Antibody Fv variants against a HicB-like antitoxin

The target is a protein containing a HicB-like antitoxin domain, from the bacterial candidate phyla. Its site spans glutamate-rich strands and loops, an aromatic patch and one face of a helix.

Target sequence: MKNKLSFYQIVVEPCEEGGFFATCPLLQGCHAEGETFGEAIDNIKDVIQAHLDVRQENGEIIPSIEFKSFPKINFQVLVPVR

Starting antibody Fv: VH: QVQLVQSGAEVKKPGASVKVSCKAFGYNSTHHNMHWVRQAPGQGLEWVGWINGKDGDTRYAQKFQGRVTMTRDTSISTAYMELSRLRSDDTAVYYCARLAPVVSPRHGYYWGQGTMVTVSS VL: DIQMTQSPSSVSASVGDRVTIACQASQSISKFVNWYQQRPGKAPQLLIYKASTLYSGVPSRFSGSGSGTDFTLTINSLQPEDFATYYCQQLVGPDSTFGGGTKLEIK

A model of the two together, with the target as the first chain:
């Protein structure tokens, strides 16, 4: 069993009409939306995976890092002020 | 409410160029890609390309490489598609559309009304 | 390019019938298939995204299924307003591509 990760930066922005818009700048055309910040993150992860799968099937090399246990991940959370 | 409003119909001669506009209302056009899709009379939908509203990055279908240019003016929330060296088989309705692989209930899918471009001698 | 092969190209059916439309991708696209309805002279309207998620306001008689390469749009109990052309679209490859369309006609 191989434990491999690839890290991709995403940008998540609140939308004026409500909800959140997420992009992955390193993957041309990769974006997703969600009702909440967390949903947008979950959705863009799924879209990133699909983009990577297409690229790998087409023979592109996807960089990865092997690990023994999942790495710790730090992130910031956007919270609306009421 | 979100709305995409396109420029009016065009009649062109072979060899000319056409530039179609698409003005976005009701959302921040820099957040999304604007797709262009055409449909010849009696035919199916054909993807032409997209332009990113934020940075102006573009992707064109192979068939249109070298003949299509997509631009945008963020100050007036307007995207443009220009097709050069027109020929009779470019006759079609050209749509702009906001499309995404995942949408949310608050974020609609939006198509412009279409712009008929007729190429005839 | 990811090719989307849609079948059948046309189908005749009656009000109340159940119709199934298929779409096949040339390589795996996970679940990222949209389905559209287009009436003559109108822009397409989104029915389903993410293969099986109904877009807001779409009647529950529409459903979608599939993952990977094989996808299906099903319309249960056809209504007069459902006679239109239907398209699938993939949105994962760098290029976005449409299926050839399925024209649903009243018999």
């Amino acid at each position: 069993m191989k434990n491999k990760l690839s890290f991709y930066q995403i940008v998540v922005e609140p939308c004026e009409e409500g909800g959140f818009f997420a992009t992955c700048p390193l993957l041309q055309g990769c974006h997703a939306e969600g009702e909440t910040f967390g949903e947008a993150i979950d959705n863009i992860k799924d879209v990133i995976q699909a983009h990577l799968d297409v690229r790998q099937e087409n023979g592109e090399i996807i960089p990865s890092i092997e690990f023994k246990s999942f790495p710790k991940i730090n992130f910031q959370v956007l919270v609306p002020v009421r | 409410q979100v709305q995409l409003v396109q420029s009016g119909a065009e009649v062109k001669k072979p060899g000319a160029s056409v530039k179609v506009s698409c003005k976005a209302f009701g959302y921040n056009s820099t957040h999304h890609n604007m797709h262009w899709v055409r449909q010849a009379p009696g035919q199916g939908l054909e993807w032409v390309g997209w332009i990113n509203g934020k940075d102006g990055d573009t992707r064109y279908a192979q068939k249109f490489q070298g003949r299509v240019t997509m631009t945008r003016d963020t100050s007036i929330s307007t995207a443009y598609m220009e097709l050069s060296r027109l020929r009779s088989d470019d006759t079609a309705v050209y749509y702009c559309a906001r499309l995404a692989p995942v949408v949310s209930p608050r974020h609609g899918y939006y198509w412009g009304q279409g712009t008929m471009v007729t190429v005839s001698s | 390019d990811i090719q989307m092969t849609q079948s059948p190209s046309s189908v005749s059916a009656s009000v109340g019938d159940r119709v199934t439309i298929a779409c096949q991708a040339s390589q795996s696209i996970s679940k990222f298939v949209n389905w559209y309805q287009q009436r003559p002279g109108k822009a397409p309207q989104l029915l389903i995204y993410k293969a099986s998620t109904l877009y807001s306001g779409v009647p529950s008689r529409f459903s979608g299924s599939g993952s990977g390469t094989d996808f299906t749009l099903t319309i249960n109990s056809l209504q007069p307003e459902d006679f239109a052309t239907y398209y699938c679209q993939q949105l994962v490859g760098p290029d976005s591509t449409f299926g050839g369309g399925t024209k649903l006609e009243i018999k």

All structures here are computed, so every effect on binding is a prediction and not a measurement. Binder residues carry H: for the heavy chain or L: for the light chain, numbered sequentially along each, and target residues have no prefix. Each mutant is built on and compared with the best design so far, and its swaps carry forward only if it improves on that design.

The first mutant combines H:V102T, H:V103R and L:V92R and is predicted to be very harmful. In the starting design, H:V102 pairs its backbone with that of E33 and rests on N43, while L:V92 sits against A50 and H51. Arginine may be too bulky for that spot on the helix, but the mutant cannot be placed reliably, so the cause is uncertain.

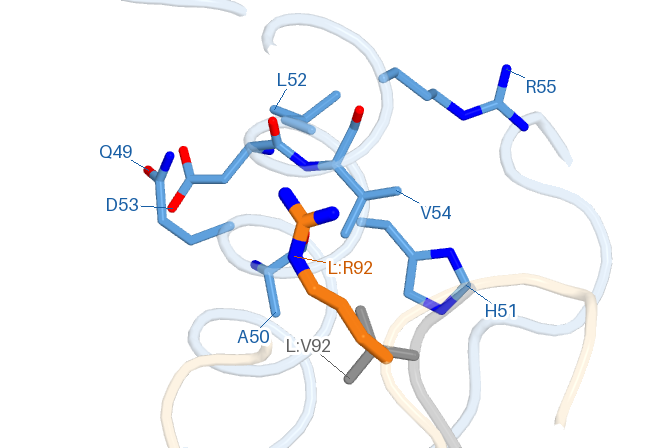
L:V92R near A50 and H51, overlaid on the earlier pose, with the old side chain gray, the new one orange and target residues blue. Each close-up shows one of several predicted models, with close polar atoms joined by dashes; only those that persist from model to model count as bonds in the text.

Together, H:W50L, H:S104A and H:H107K are predicted to be harmless. Leucine keeps G29 but loses Q28, and alanine trades a hydrogen bond to E35 for a backbone bond to E33. Lysine forms a salt bridge with E17 while giving up histidine's contacts with C15, G18 and G19, so gains and losses may cancel.

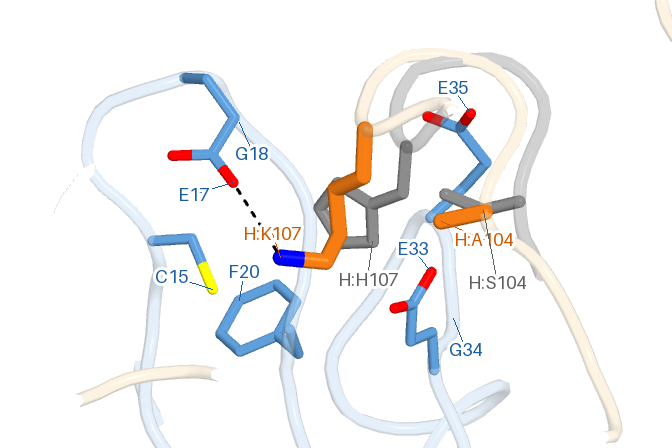
H:H107K and H:S104A among C15, E17, E33 and E35.

H:H107Y alone is predicted to be neutral. Tyrosine still lies against C15 and E17 but lacks histidine's hydrogen bonds to G18 and E33. Neighboring H:R106 gains contact with E17 at some expense to E35, which may compensate.

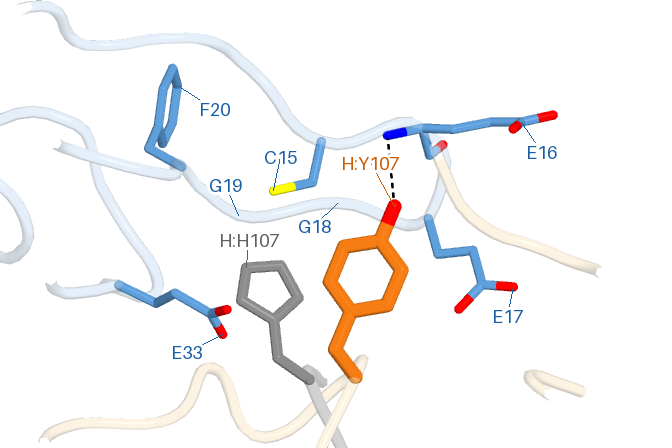
H:H107Y beside C15, E17, G18 and E33.

The prediction for H:W50F, H:L99P and L:F32I is harmful. Beforehand, H:W50 covers Q28 and G29, the H:L99 backbone bonds to target H31, and L:F32 lies across D46, V47 and A50. Smaller side chains could loosen this packing, and proline could distort the loop, but the mutant's placement is too uncertain to tell.

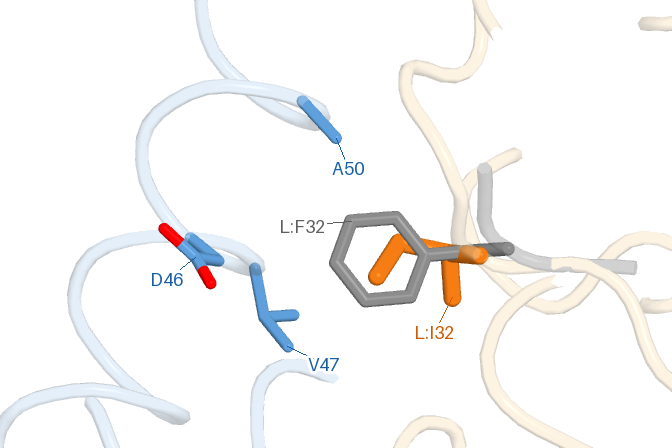
L:F32I facing D46, V47 and A50.

The single swap H:N33F, in CDR-H1, is predicted to be helpful. Asparagine only grazes target G29 and H31, whereas phenylalanine settles against both and reaches F21. A broad, nonpolar ring probably fills this aromatic patch better than a short amide does. Nearby, H:H32 gains a hydrogen bond to E17, and this mutant becomes the best design so far.

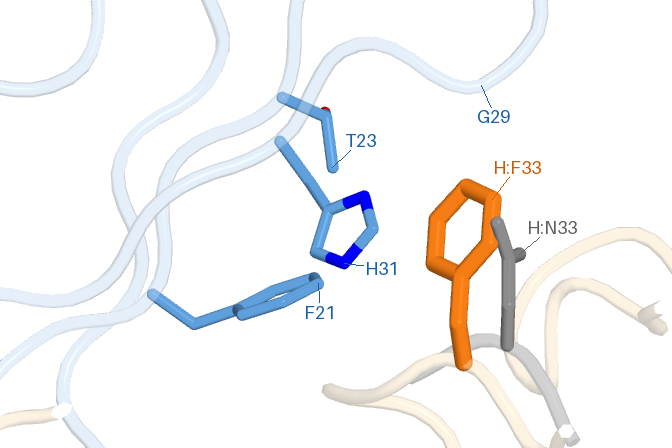
H:N33F at target F21, G29 and H31.

In CDR-H3, H:R106K is predicted to make no real difference. Arginine's packing against G18 and E35 and its salt bridge to E35 give way to a backbone hydrogen bond with E35. The charge pair therefore seems dispensable, even on this acidic surface.

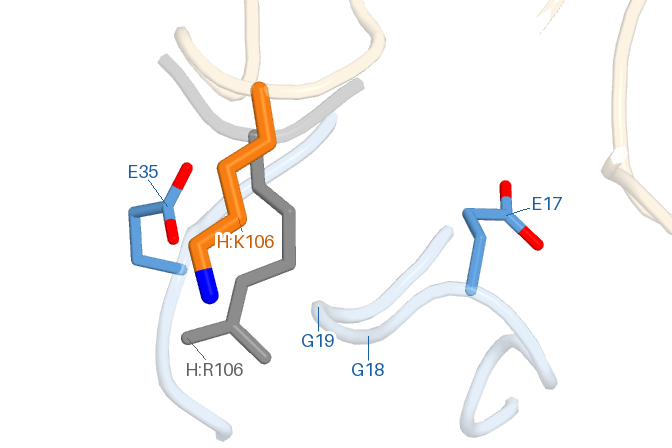
H:R106K near G18 and E35.

Combining H:V103P, H:R106S and H:H107T is predicted to be helpful. Serine replaces the E35 salt bridge with side-chain and backbone hydrogen bonds. Threonine lets go of E17 and G18 but keeps C15, G19 and the bond to E33. Proline, like valine, hardly meets E33 and might act by stiffening the loop. Short polar groups may fit closely here, though no swap can be credited alone. All three carry forward.

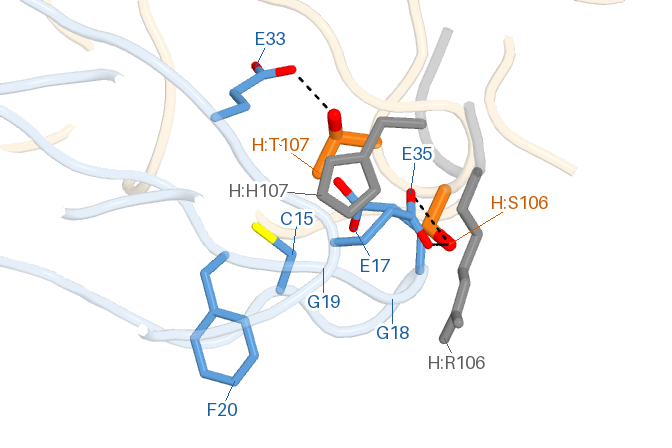
H:H107T and H:R106S with C15, G19, E33 and E35.

A mutant with H:S104K, H:S106H and L:S28G is predicted to be harmless, without any gain. Lysine forms salt bridges with E17 and E33, and the glycine backbone bonds to E57. However, position H:106 loses its bonds to E35 and H:T107 loses its hold on E33, so the new contacts appear merely to replace old ones.

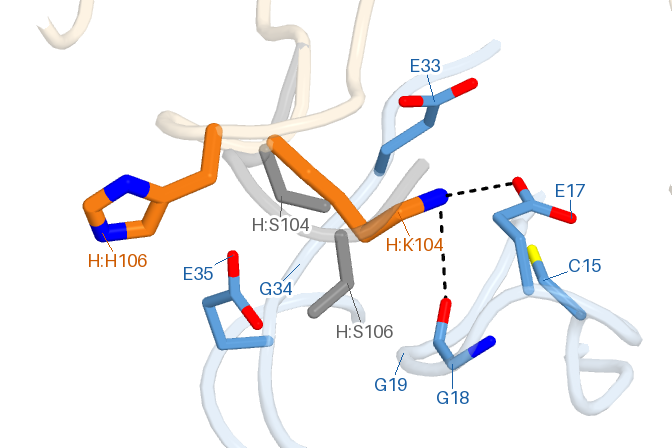
H:S104K and H:S106H around E17, E33 and E35.

Taken together, H:H31R, H:H32Y and H:W50H are predicted to be harmful. Arginine turns a hydrogen bond with E13 into salt bridges with E13 and E16, and tyrosine keeps the contacts with E17 and F21. At H:50, histidine bonds to Q28 but no longer covers it or G29. That loss of nonpolar packing may matter, though the contacts do not clearly explain the result.

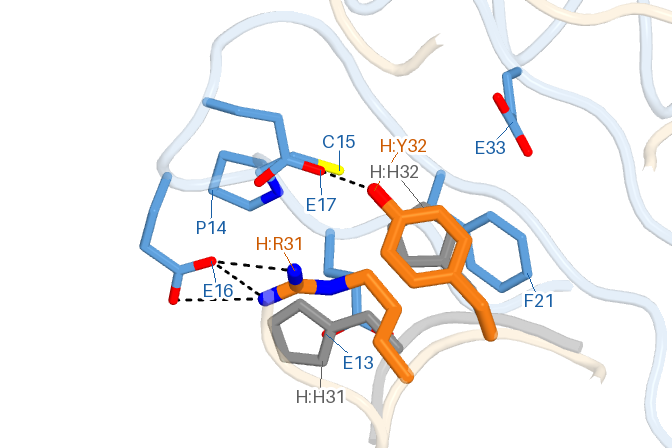
H:H31R and H:H32Y beside E13, E16, E17 and F21.

Little change is predicted for H:H31N, H:H32M and H:F33Y. Asparagine bonds to the P14 backbone instead of E13, and methionine loses the E17 bond and most of the contact with F21. Tyrosine covers target F21, G29 and H31 just as phenylalanine does, suggesting that either ring serves.

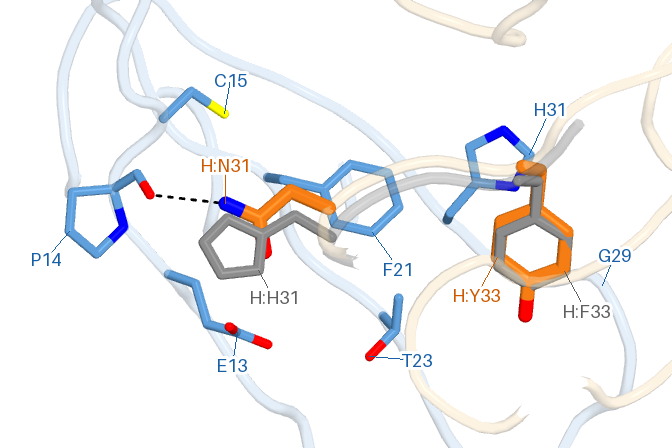
H:F33Y and H:H31N with target P14, F21, G29 and H31.

H:W50L, H:A100S and L:P94L are likewise predicted to be harmless. Leucine at H:50 again holds G29 without Q28, so a full tryptophan seems unnecessary. Serine loosens alanine's contact with E33, and position L:94 has little to do with the target before or after.

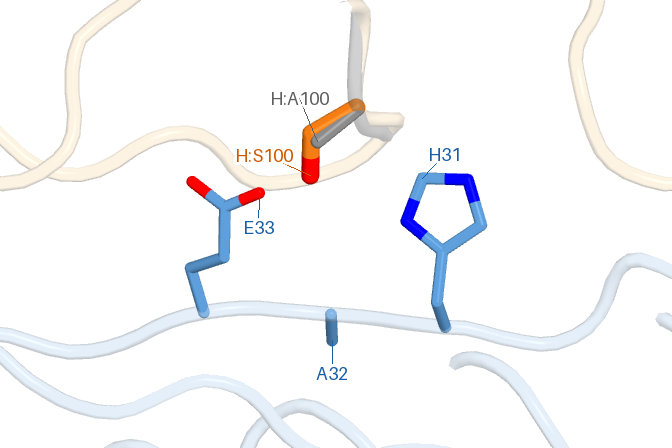
H:A100S next to target H31, A32 and E33.

On its own, H:P101Y is predicted to be harmful. Tyrosine keeps proline's contacts with target H31 and V47, reaches H51 and bonds to the G29 backbone. These added contacts do not account for the decline. Proline's compact, rigid ring may hold CDR-H3 in a shape that tyrosine cannot.

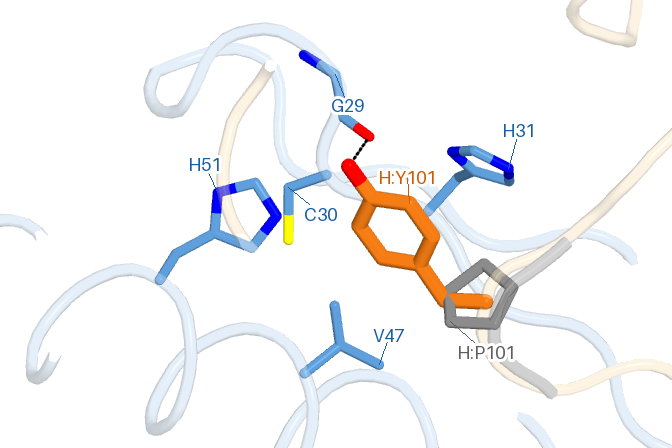
H:P101Y among target G29, H31, V47 and H51.

The set H:D57L, H:R59K and H:G108A is also predicted to be harmful. Positions H:57 and H:108 lose only marginal contacts. Lysine still touches Q28 but lacks arginine's hydrogen bond, and the H:T58 backbone bond to Q28 disappears too. A thinner polar network around this glutamine is a plausible cause.

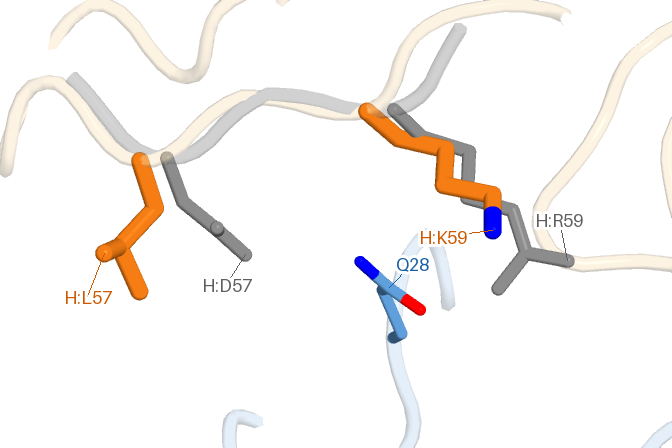
H:R59K and H:D57L beside Q28.

With H:F33A, H:T58N and H:T107Y, the predicted effect is severely harmful. Alanine retains target F21 and H31 but loses G29, and position H:58 releases Q28. The binder shifts, leaving tyrosine at D46 and V47 instead of threonine's site by C15, G19 and E33. With the whole pose altered, the swaps cannot be judged separately.

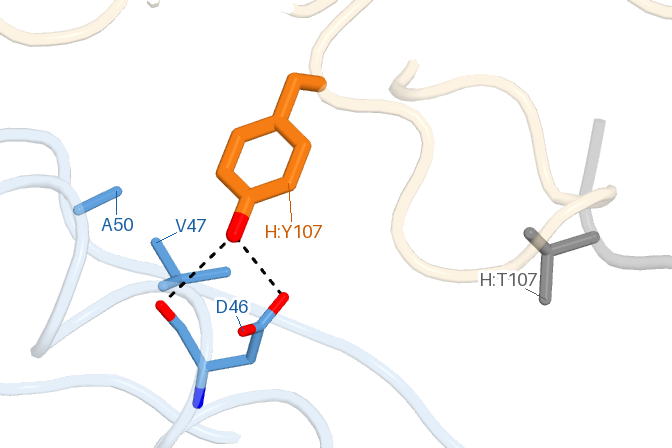
H:T107Y near D46, V47 and A50, with the old binder overlaid on the new pose.

H:F33Y, H:S104A and H:P105R make a mutant that is predicted to be neutral. Tyrosine once more preserves the aromatic packing. Alanine loses serine's bond to E35 but bonds to E33 through its backbone, while arginine stays against E35 as proline does and adds a backbone bond. Such main-chain contacts may explain why this stretch tolerates different side chains.

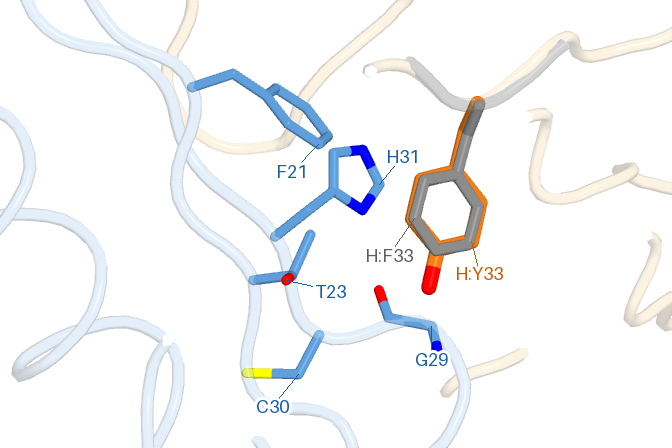
H:F33Y against target F21, G29 and H31.

The combination of H:P105S, H:G108F and L:S30D is predicted to be very harmful. Proline's packing against E35 vanishes, none of the new residues holds the target steadily, and CDR-H1 loses contacts with E13 and F21. A large ring replacing glycine could deform CDR-H3, and aspartate adds negative charge near an acidic target, but neither effect is isolated.

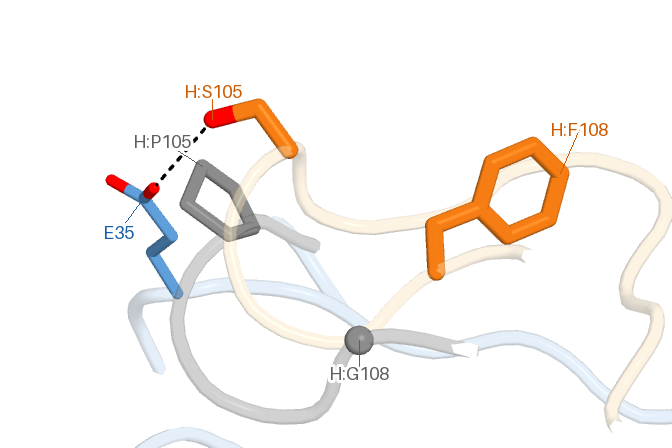
H:P105S and H:G108F, shown with E35.

A strongly harmful effect is predicted for H:F33T, H:D57R and H:P101A. Threonine and alanine only skim target H31, where the two rings they replace cover F21, G29, H31 and V47 between them. Arginine exchanges a faint contact with Q28 for one with P25. Stripping the central packing is the likeliest explanation.

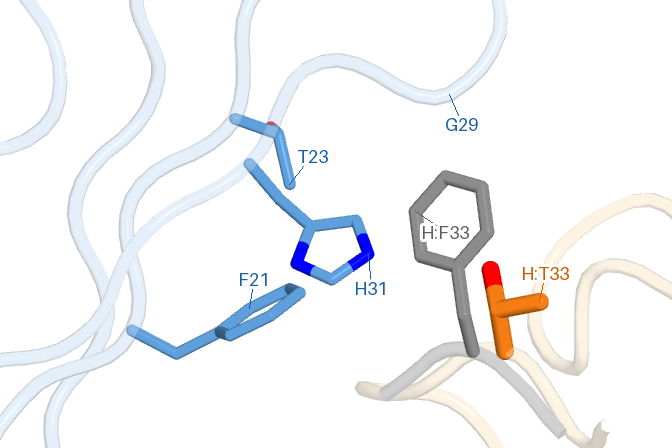
H:F33T opposite target F21, G29 and H31.

The mutant carrying H:Y27N, H:H32Y and H:A100S is predicted to be helpful. Asparagine hydrogen-bonds to E17, which the old tyrosine scarcely reaches, and serine turns alanine's packing against E33 into a hydrogen bond. H:Y32 keeps F21 but drops histidine's bond to E17. Neutral donors plausibly suit these carboxylates, although H:H32Y and H:A100S also occur in mutants that bring no gain, so the credit belongs to the set. All three swaps are kept.

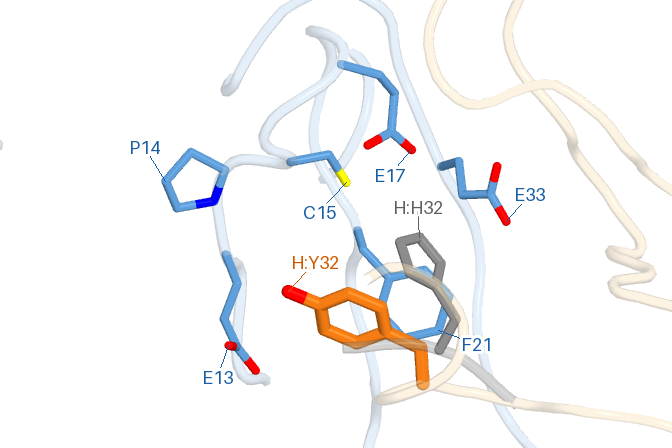
H:H32Y near E13, E17 and F21.

This last mutant is the best design overall. It differs from the start by H:Y27N, H:H32Y, H:N33F, H:A100S, H:V103P, H:R106S and H:H107T, and is predicted to be far better, with moderate confidence in the modeled interface.

Final sequence: VH: QVQLVQSGAEVKKPGASVKVSCKAFGNNSTHYFMHWVRQAPGQGLEWVGWINGKDGDTRYAQKFQGRVTMTRDTSISTAYMELSRLRSDDTAVYYCARLSPVPSPSTGYYWGQGTMVTVSS VL: DIQMTQSPSSVSASVGDRVTIACQASQSISKFVNWYQQRPGKAPQLLIYKASTLYSGVPSRFSGSGSGTDFTLTINSLQPEDFATYYCQQLVGPDSTFGGGTKLEIK

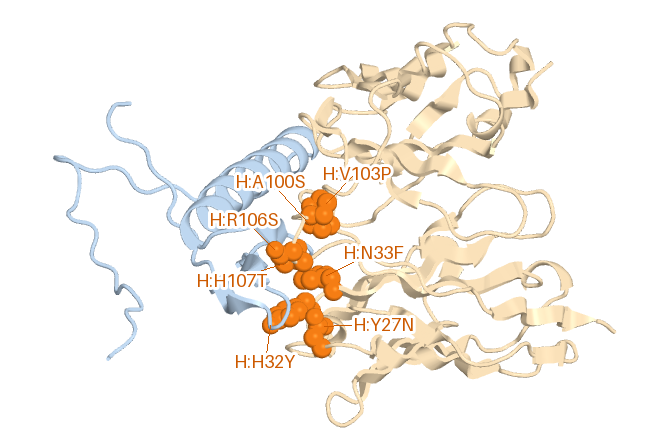
The final complex, with the target pale blue, the binder pale orange and side chains that differ from the start as orange spheres.

Against this target, the predictions favor a well-packed center. That means phenylalanine or tyrosine at H:33, over target F21, G29 and H31, and proline at H:101, against target H31 and V47. These two preferences have support from single swaps. Beside them, tryptophan or leucine at H:50 covers G29, H:T58 and H:R59 hydrogen-bond to Q28, and nonpolar L:F32 and L:V92 rest on the helix.

Along the acidic edge, the favored design pairs the H:V102 backbone with E33 and places small, neutral hydrogen-bond donors at H:27, H:100, H:106 and H:107, facing E17, E33 and E35. It retains salt bridges from H:K54 to E13, H:R98 to E17 and L:K31 to D46, but mutants that add salt bridges show no predicted gain. The predictions argue against tyrosine at H:101 and, less firmly because the swaps come in groups, against small residues at H:33, alanine at H:101, bulk at H:108 or L:92, and loss of the hydrogen bonds to Q28.